Researcher: The target is Ribbon-helix-helix protein CopG domain-containing protein, with this sequence: MKILSVRIDDDLDEKLSFLMARLKKKDKSSYIRQLLEKTLTEEMLEVLCKQVGEKDISAWKAAEIAGISLRRMMEELKKRNVSGYDEQAMKEDIEYALD

The starting design is an 84-residue minibinder: SELMRRNMGILSELMEELEEKLKRAVEEGDEERAEKAKKVIAAIDAVLWMRGELLAEGPTPEQAKWMTEIQEFLIRKAEEVLAQ

The two are predicted to dock like this:
């Protein structure tokens, strides 16, 4: 376990307090970790989907790195309209991974 | 098409058998068999999503060809895992 120390300004603290009250969050540290995990996952998906579109990695490998199912990774690729990733590419990824 | 629907039915049944095999492999601590079953299950799940979401308005002839090919490939792979 690591300790991360970050200075936040009054505006950010006010937003955090507002959300905790409205969402009935009782533990600030737990809520901050939840937000960090959510944000990092979204940033990872952005990077990984770009790499899949650039053909640097397969959708299967991207799903493995992101820690999500292949189905969820394909949903993200479709949602983000990743250029060059179509049904044929999906088929090839599946065939390669299972050979 | 009718072939695509039939193959999806076959894949759904095979996925249930694979899930049972995965459960047994995990209980027995057989990591190799568990991994093989997990991979085929994940692929079938993705193809089920692909047919339901991407081809709902009826596939083009090219899409139907690709879907049928991957369905038949997965049927073979599932049967191989189940036969081990």
């Amino acid at each position: 376990m690591k300790i991360l120390s970050v200075r936040i300004d009054d505006d950010l603290d006010e937003k955090l307090s507002f959300l905790m009250a409205r969402l009935k969050k009782k533990d600030k540290s737990s809520y901050i970790r939840q937000l960090l995990e959510k944000t990092l996952t979204e940033e990872m998906l952005e990077v990984l989907c770009k790499q899949v579109g650039e053909k640097d990695i397969s959708a299967w490998k991207a799903a493995e790195i992101a820690g999500i199912s292949l189905r969820r990774m394909m949903e993200e690729l479709k949602k983000r309209n990743v250029s060059g990733y179509d049904e044929q590419a999906m088929k090839e990824d599946i065939e390669y991974a299972l050979d | 098409s009718e072939l695509m629907r039939r193959n999806m039915g076959i894949l759904s049944e095979l996925m249930e058998e694979l899930e049972e095999k995965l459960k047994r492999a995990v209980e027995e601590g057989d990591e190799e068999r568990a991994e093989k079953a997990k991979k085929v299950i994940a692929a079938i799940d993705a193809v089920l999503w692909m047919r339901g979401e991407l081809l709902a308005e009826g596939p083009t002839p090219e899409q139907a060809k690709w879907m049928t090919e991957i369905q038949e490939f997965l049927i073979r792979k599932a049967e191989e895992v189940l036969a081990q």

Modeller: Every structure and binding effect discussed here is a computed prediction, and none has been measured.

Researcher: Binder Asp45, in helix 2, lies against target Arg71 and forms a salt bridge with it. Does p.Asp45Ala reduce predicted binding?

Modeller: Yes, it reduces it greatly. The candidate has no reliable docked position. Alanine cannot pair with arginine's positive charge, which suggests that the salt bridge helps anchor the binder. The starting sequence remains the working design.

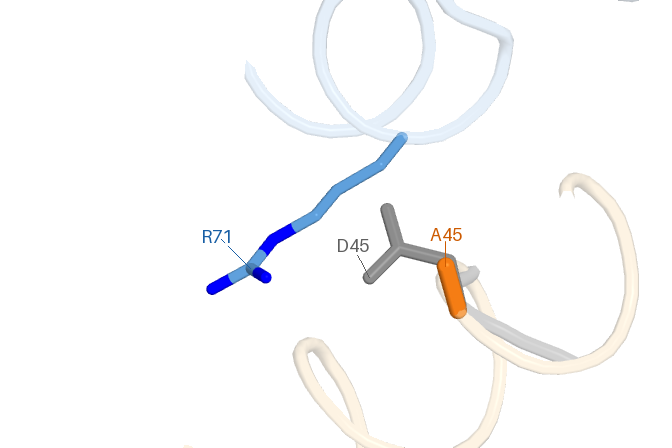
The swap p.Asp45Ala is laid onto the earlier pose beside target Arg71, with the old side chain gray, the new one orange and the target blue. Only one of the repeated predictions is pictured each time, with dashes for its possible hydrogen bonds; the text counts only contacts that most of the models share.

Researcher: Binder Met50, also in helix 2, touches target Met90. Is p.Met50Arg likely to be harmful to binding?

Modeller: No, it is predicted to be beneficial. Arg50 keeps the Met90 contact and adds a salt bridge to target Glu87, while binder Glu53 gains one to target Lys78. Arginine's long stem and charged tip probably suit this partly oily, partly acidic patch, despite the positive Lys78 close by. This becomes the working design.

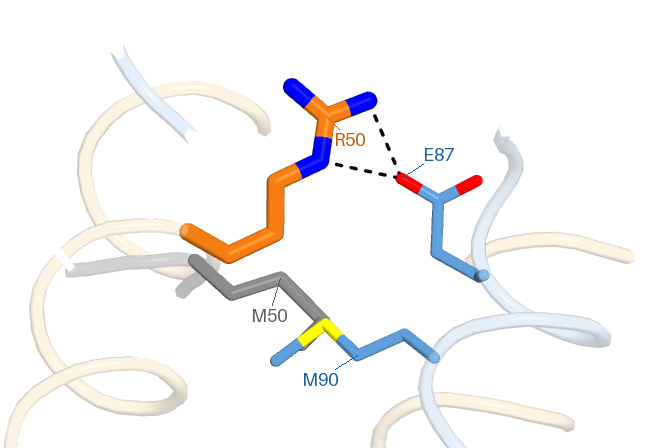
The swap p.Met50Arg is shown with target Glu87 and Met90.

Researcher: In helix 3, binder Phe73 rests against target Ile94, Glu95 and Leu98. How would you classify the effect of p.Phe73Glu on predicted affinity: enhancing, neutral or detrimental?

Modeller: Enhancing. Glu73 keeps only the Leu98 contact, and the binder shifts. Its Lys39 reaches target Tyr96 and Ala97 and its Ala42 meets target Trp60, while its Ala43 and Ala46 give up some contacts. Removing the bulky ring may let the helices settle better. The swap is carried forward.

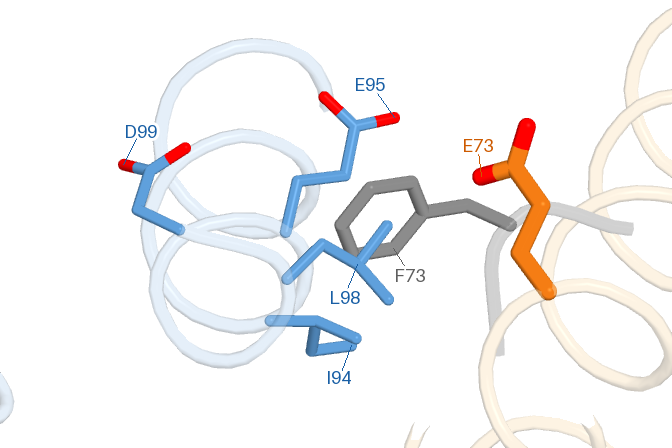
The swap p.Phe73Glu is shown with target Ile94, Glu95, Leu98 and Asp99.

Researcher: Binder Trp66, in helix 3, contacts target Lys91 and Ile94 and hydrogen-bonds to Glu95. Does p.Trp66Phe reduce modelled binding?

Modeller: Yes, sharply. The pose changes, with Phe66 lying against target Glu87 and Gln88 and binder Lys39 leaving target Tyr96 and Ala97. Phenylalanine is smaller and lacks tryptophan's ring NH, so aromatic character alone appears insufficient here.

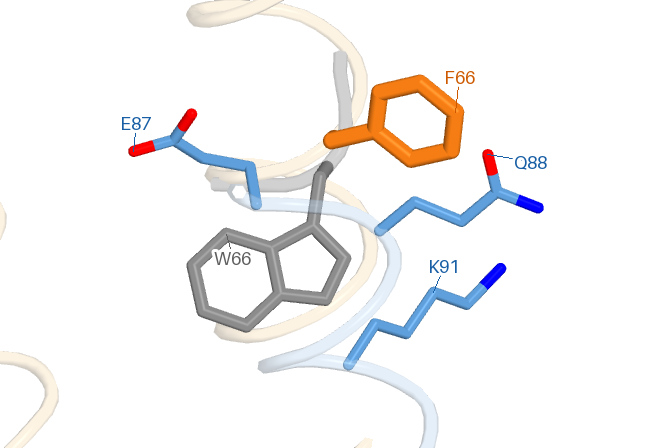
The swap p.Trp66Phe is shown near target Glu87, Gln88 and Lys91, with the old binder laid onto the new pose.

Researcher: Binder Ala43, in helix 2, only grazes target Trp60, Ile94 and Ala97. Is p.Ala43Leu likely to harm binding?

Modeller: Yes, the predicted harm is large. Leu43 reaches target Trp60, Asp93 and Ile94, but the binder moves, and its Ala46 and Val47 both lose Ile94. What looks like spare room may be clearance that the helix needs to lie close.

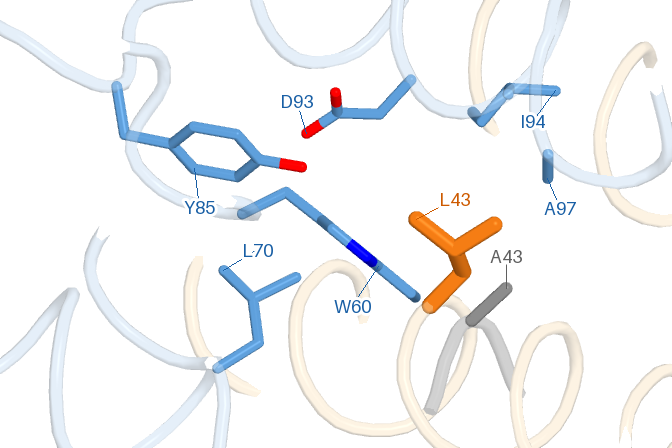
The swap p.Ala43Leu is shown among target residues including Trp60, Asp93, Ile94 and Ala97.

Researcher: Binder Lys39, in helix 2, lies along target Trp60, Tyr96 and Ala97. Is p.Lys39Phe enhancing, neutral or detrimental for affinity?

Modeller: About neutral in the predictions. Phe39 keeps Trp60 and Tyr96 but loses Ala97. Either a ring or lysine's hydrocarbon stem seems able to cover these aromatic residues. The working design keeps lysine.

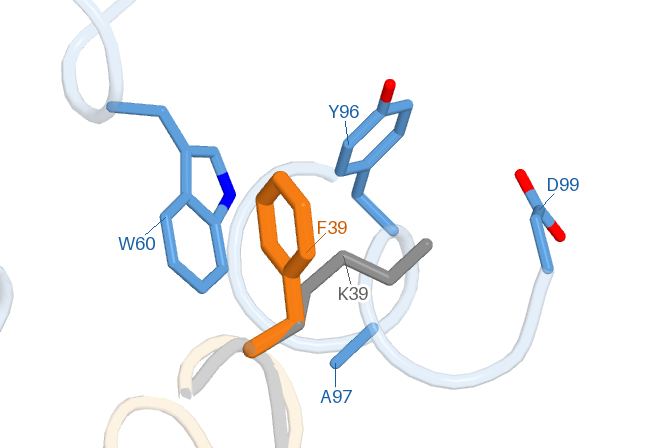
The swap p.Lys39Phe is shown with target Trp60, Tyr96, Ala97 and Asp99.

Researcher: One turn along, binder Ala42 touches target Trp60. Does p.Ala42Asp reduce predicted binding?

Modeller: Yes, it reduces it. Asp42 still touches Trp60, and binder Ala46 and Trp49 even add contacts with target Leu70 and Lys78, respectively. The cost may come from partly shielding a charged group from water beside an aromatic ring. Alanine stays.

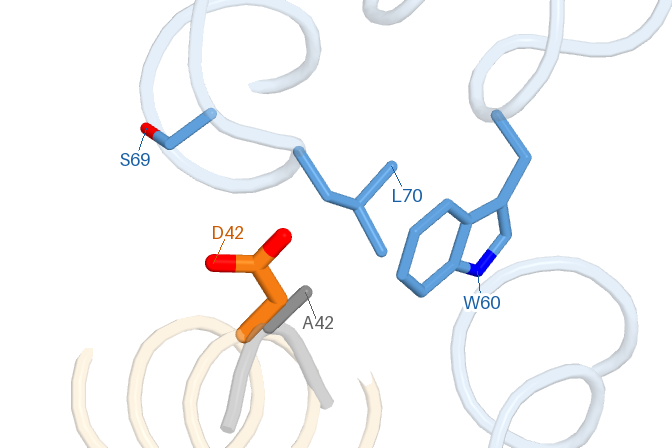
The swap p.Ala42Asp is shown with target Trp60, Ser69 and Leu70.

Researcher: Binder Trp66 still sits against target Lys91 and Ile94, with its hydrogen bond to Glu95. Is p.Trp66Gln likely to be harmful?

Modeller: Yes, binding is expected to be much weaker. Gln66 touches only target Glu87, and the pose shifts, taking binder Lys39 off target Tyr96 and Ala97. Glutamine can donate a hydrogen bond but has no broad ring. Taken with the phenylalanine result, this suggests the site favors tryptophan's combination of both.

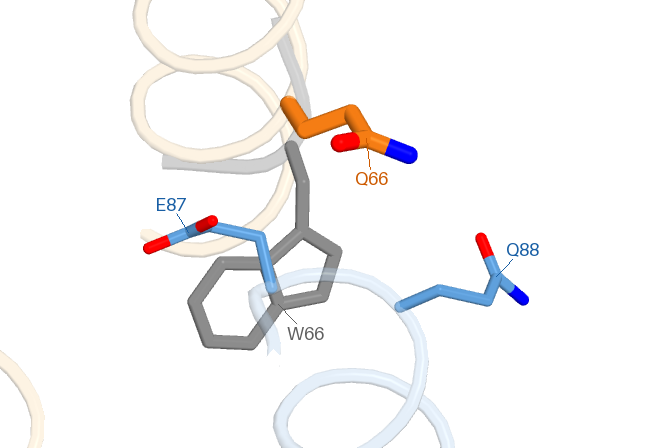
The swap p.Trp66Gln is shown near target Glu87 and Gln88, with the old binder laid onto the new pose.

Researcher: Binder Ala43 skims target Trp60, Ile94 and Ala97, and binder Glu73 touches target Leu98. How do p.Ala43Trp and p.Glu73Phe classify together: enhancing, neutral or detrimental?

Modeller: Strongly detrimental to predicted affinity. Trp43 spreads over a wide target patch including Trp60, Leu70 and Met74, and Phe73 regains target Ile94 and Glu95. However, the binder is displaced, and its Lys39 and Ala46 lose contacts. Added bulk may spoil the fit even as it touches more, though the two swaps' shares cannot be separated.

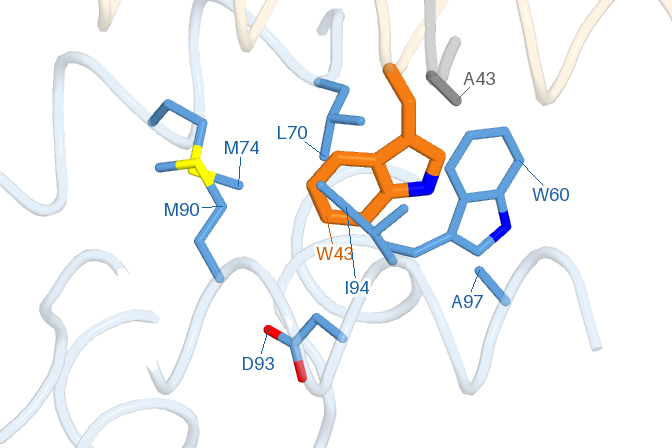
The swap p.Ala43Trp is shown among target residues including Trp60, Leu70, Met74 and Ile94.

Researcher: Binder Asp45 pairs with target Arg71, and binder Leu74, in helix 3, touches target Leu98. Does combining p.Asp45Trp with p.Leu74Val reduce computed binding?

Modeller: Yes, severely, and no dependable pose emerges. Losing the salt bridge is a plausible cause, as with alanine at 45, but the shorter valine may also contribute.

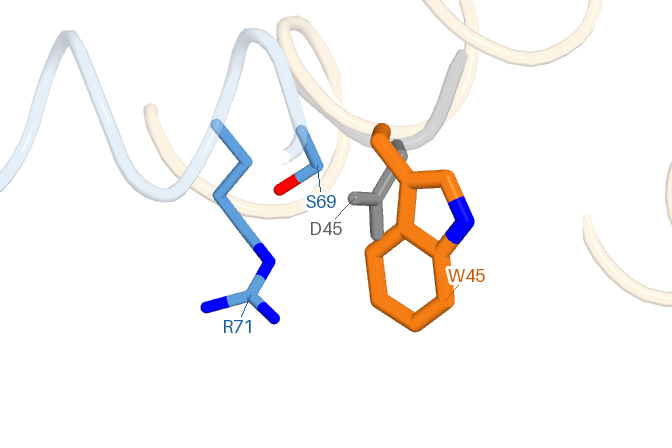
The swap p.Asp45Trp is laid onto the earlier pose beside target Ser69 and Arg71.

Researcher: Binder Glu73 contacts only target Leu98. Is p.Glu73Lys likely to harm binding?

Modeller: Yes, it is predicted to be very harmful, leaving the binder's placement uncertain. The contacts don't explain this, since a positive charge might seem well suited to the nearby target Glu95 and Asp99.

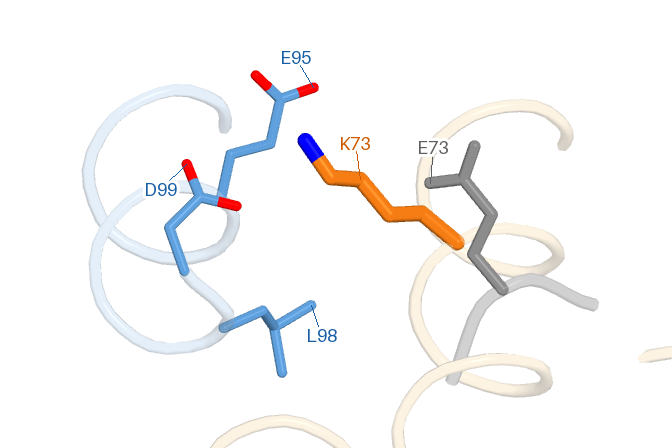
The swap p.Glu73Lys is shown with target Glu95, Leu98 and Asp99.

Researcher: Binder Arg50 bridges to target Glu87 and leans on Met90. Would you call p.Arg50Glu enhancing, neutral or detrimental?

Modeller: Detrimental, with a large drop in modelled affinity and no trustworthy bound arrangement. Reversing the charge probably turns attraction to Glu87 into repulsion. The working design keeps arginine.

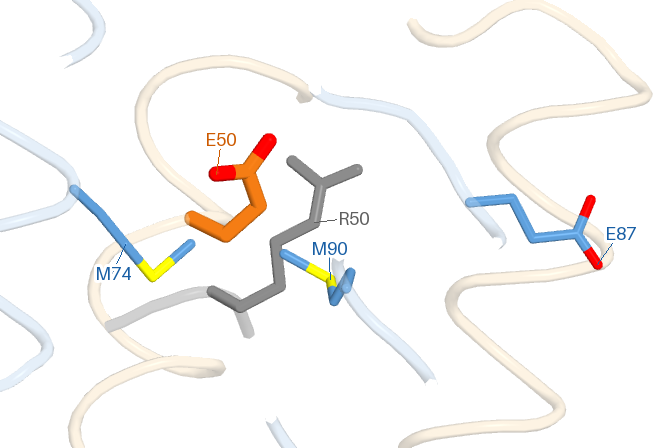
The swap p.Arg50Glu is shown with target Met74, Glu87 and Met90.

Researcher: Binder Trp49, in helix 2, covers target Arg71, Met74, Glu75 and Met90 and hydrogen-bonds to Glu75. Binder Leu74 meets target Leu98. Do p.Trp49Gln and p.Leu74Met together reduce predicted binding?

Modeller: Yes, by a wide margin, and the candidate cannot be placed with confidence. Glutamine probably cannot replace the broad surface of the tryptophan ring, although neither swap is tested alone.

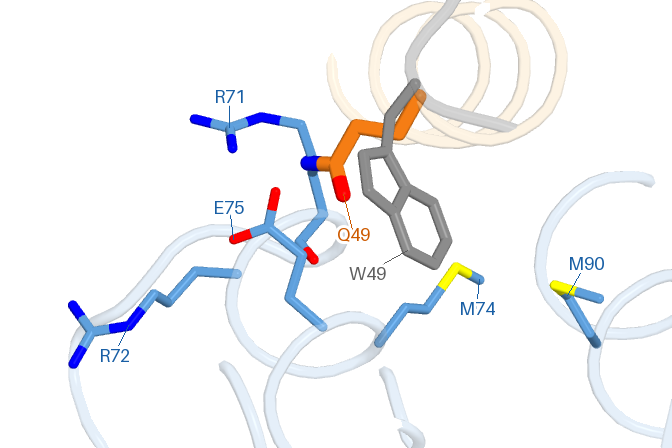
The swap p.Trp49Gln is laid onto the earlier pose near target residues including Arg71, Met74, Glu75 and Met90.

Researcher: Binder Glu62, in helix 3, makes no lasting contact with the target. Is p.Glu62Phe likely to be harmful?

Modeller: Yes, predicted binding is far worse. Phe62 makes no lasting contact either. Elsewhere, binder Ala46 trades target Ile94 for Leu70, and binder Trp49 picks up target Lys78, but these small changes do not account for so large a loss.

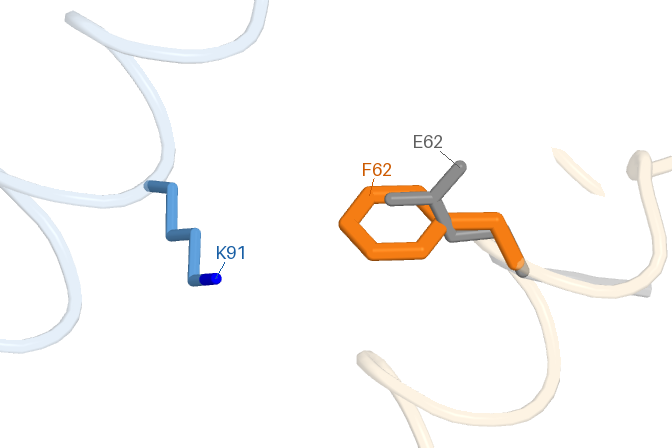
The swap p.Glu62Phe is shown with target Lys91.

Researcher: Binder Ala25, in helix 1, has no consistent target contact, while binder Glu73 touches target Leu98. Is p.Ala25Leu with p.Glu73Ala enhancing, neutral or detrimental?

Modeller: Enhancing for predicted affinity, and both swaps join the working design. Leu25 stays off the interface, Ala73 still touches Leu98, and binder Ile70 loses its contact with that residue. Position 73 apparently needs no negative charge. Alanine may favor the helix, or leucine may steady the binder's fold, but neither swap can be credited alone.

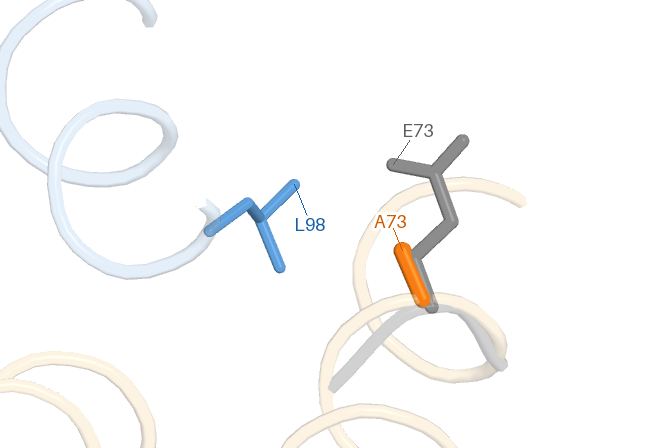
The swap p.Glu73Ala is shown with target Leu98.

Researcher: Binder Lys39 contacts target Trp60, Tyr96 and Ala97, and binder Trp66 engages target Lys91, Ile94 and Glu95. Does p.Lys39Phe with p.Trp66Gln reduce modelled binding?

Modeller: Yes, greatly. Phe39 keeps lysine's partners, but Gln66 has no stable contact, and binder Gln63 loses its hydrogen bond to target Glu87. Losing tryptophan is the likelier cause, because on the previous working design that swap alone is very damaging, while phenylalanine at 39 is about neutral.

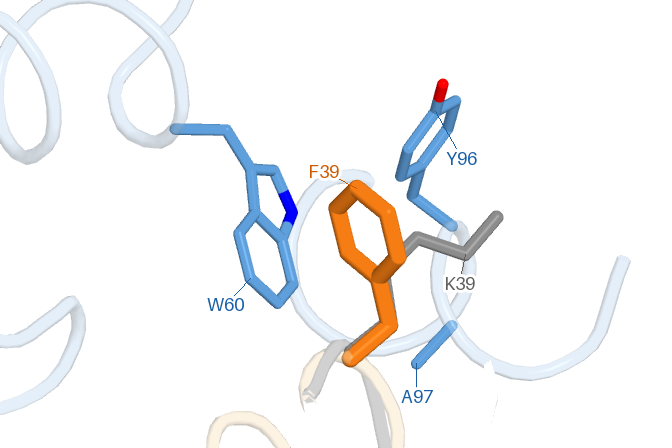
The swap p.Lys39Phe is shown with target Trp60, Tyr96 and Ala97.

Researcher: Binder Lys39 has those same partners, and binder Arg50 pairs with target Glu87 and touches Met90, close to Lys78. Is p.Lys39Phe with p.Arg50Phe likely to be harmful?

Modeller: Yes, much weaker binding is expected. Phe39 touches target Trp60 and Tyr96. Phe50 meets target Glu87, Met90 and Ile94 but cannot form the salt bridge, and binder Lys77 loses a hydrogen bond to the target's Asp99 backbone. Given the earlier tolerance at 39, the missing charge at 50 is the more plausible cause.

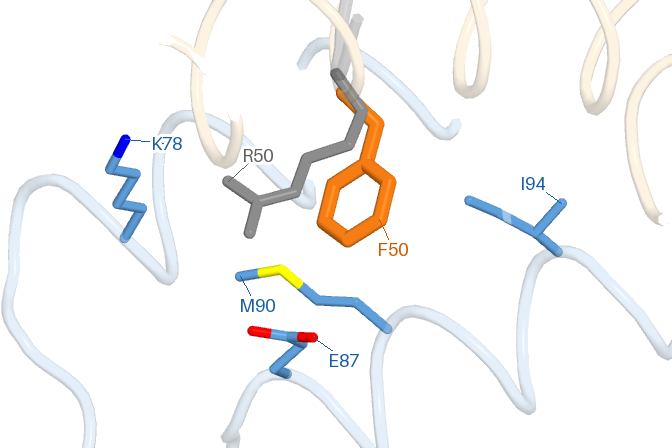
The swap p.Arg50Phe is shown with target Lys78, Glu87, Met90 and Ile94.

Researcher: Binder Lys77, in helix 3, rests on target Leu98 and hydrogen-bonds to the backbone of Asp99. How does p.Lys77Tyr classify: enhancing, neutral or detrimental?

Modeller: Highly detrimental to computed affinity. Tyr77 keeps Leu98 but loses the hydrogen bond, and binder Lys39 comes away from target Tyr96 and Ala97. A flexible, positive side chain probably suits this acidic end of the target better than a rigid ring does.

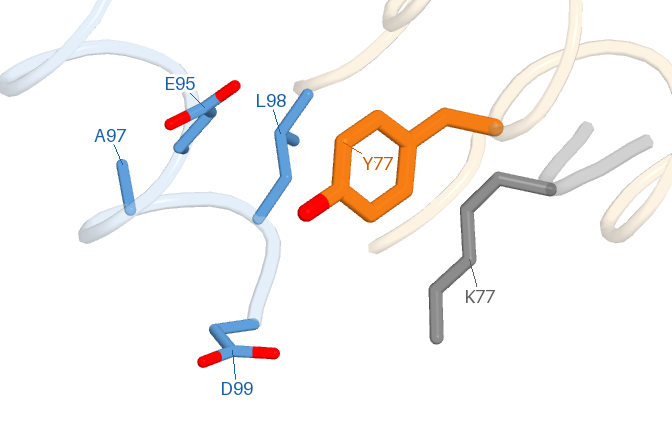
The swap p.Lys77Tyr is shown with target Glu95, Ala97, Leu98 and Asp99.

Researcher: Binder Leu48, in helix 2, has no persistent target contact. Does p.Leu48Ile reduce predicted binding?

Modeller: No, it holds at about the same level. Ile48 does not engage the target either, so exchanging similar hydrophobic side chains probably disturbs little. The working design keeps leucine.

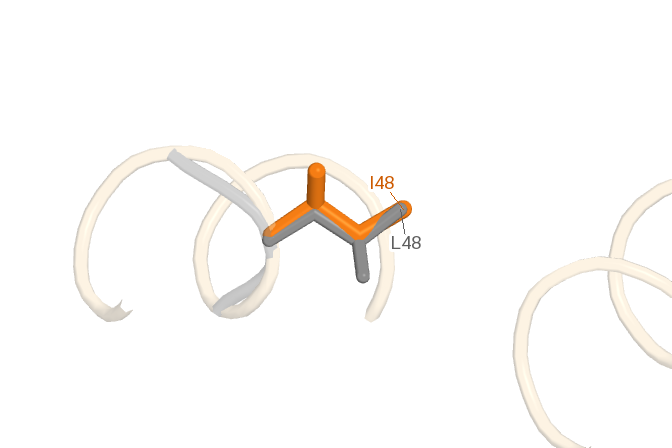
The swap p.Leu48Ile is shown with no target residue near enough to draw.

Researcher: Which design ranks best overall?

Modeller: The one carrying p.Ala25Leu, p.Met50Arg and p.Phe73Ala relative to the start. It is predicted to bind far better than the starting design, and its interface is modelled with confidence. Its sequence is: SELMRRNMGILSELMEELEEKLKRLVEEGDEERAEKAKKVIAAIDAVLWRRGELLAEGPTPEQAKWMTEIQEALIRKAEEVLAQ

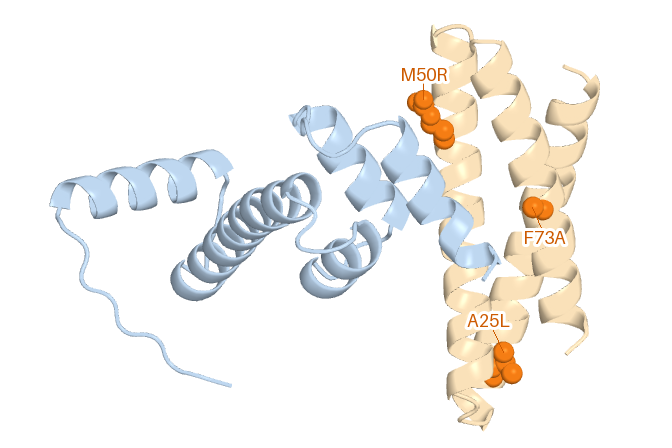
The whole final complex is shown with the target pale blue, the binder pale orange and the side chains that differ from the start as orange spheres.

Researcher: What does this target want from a binder?

Modeller: The predictions favor two helices that surround close hydrophobic contacts with matched charges. On binder helix 2, that means aspartate at 45 for target Arg71 and arginine at 50 for target Glu87 and Met90. Binder Trp49 supplies a broad ring over target Arg71, Met74 and Glu75, though it is only ever changed alongside another swap. Position 39 accepts lysine or phenylalanine against target Trp60 and Tyr96.

On helix 3, they favor tryptophan at 66, covering target Lys91 and Ile94 while hydrogen-bonding to Glu95, and lysine at 77 for the backbone of target Asp99. At 73, a light touch on target Leu98 appears sufficient. The model also pairs binder Glu53 and Glu57 with target Lys78 and sets binder Ala46, Val47 and Ile70 against target Ile94, although no candidate changes these.

The predictions disfavor bulk at binder position 43, aspartate at 42, phenylalanine or lysine at 73 and, for unclear reasons, phenylalanine at 62. Above all, they favor keeping the charge pairs at 45 and 50 and the tryptophan at 66, with small residues where helix 2 lies close to the target.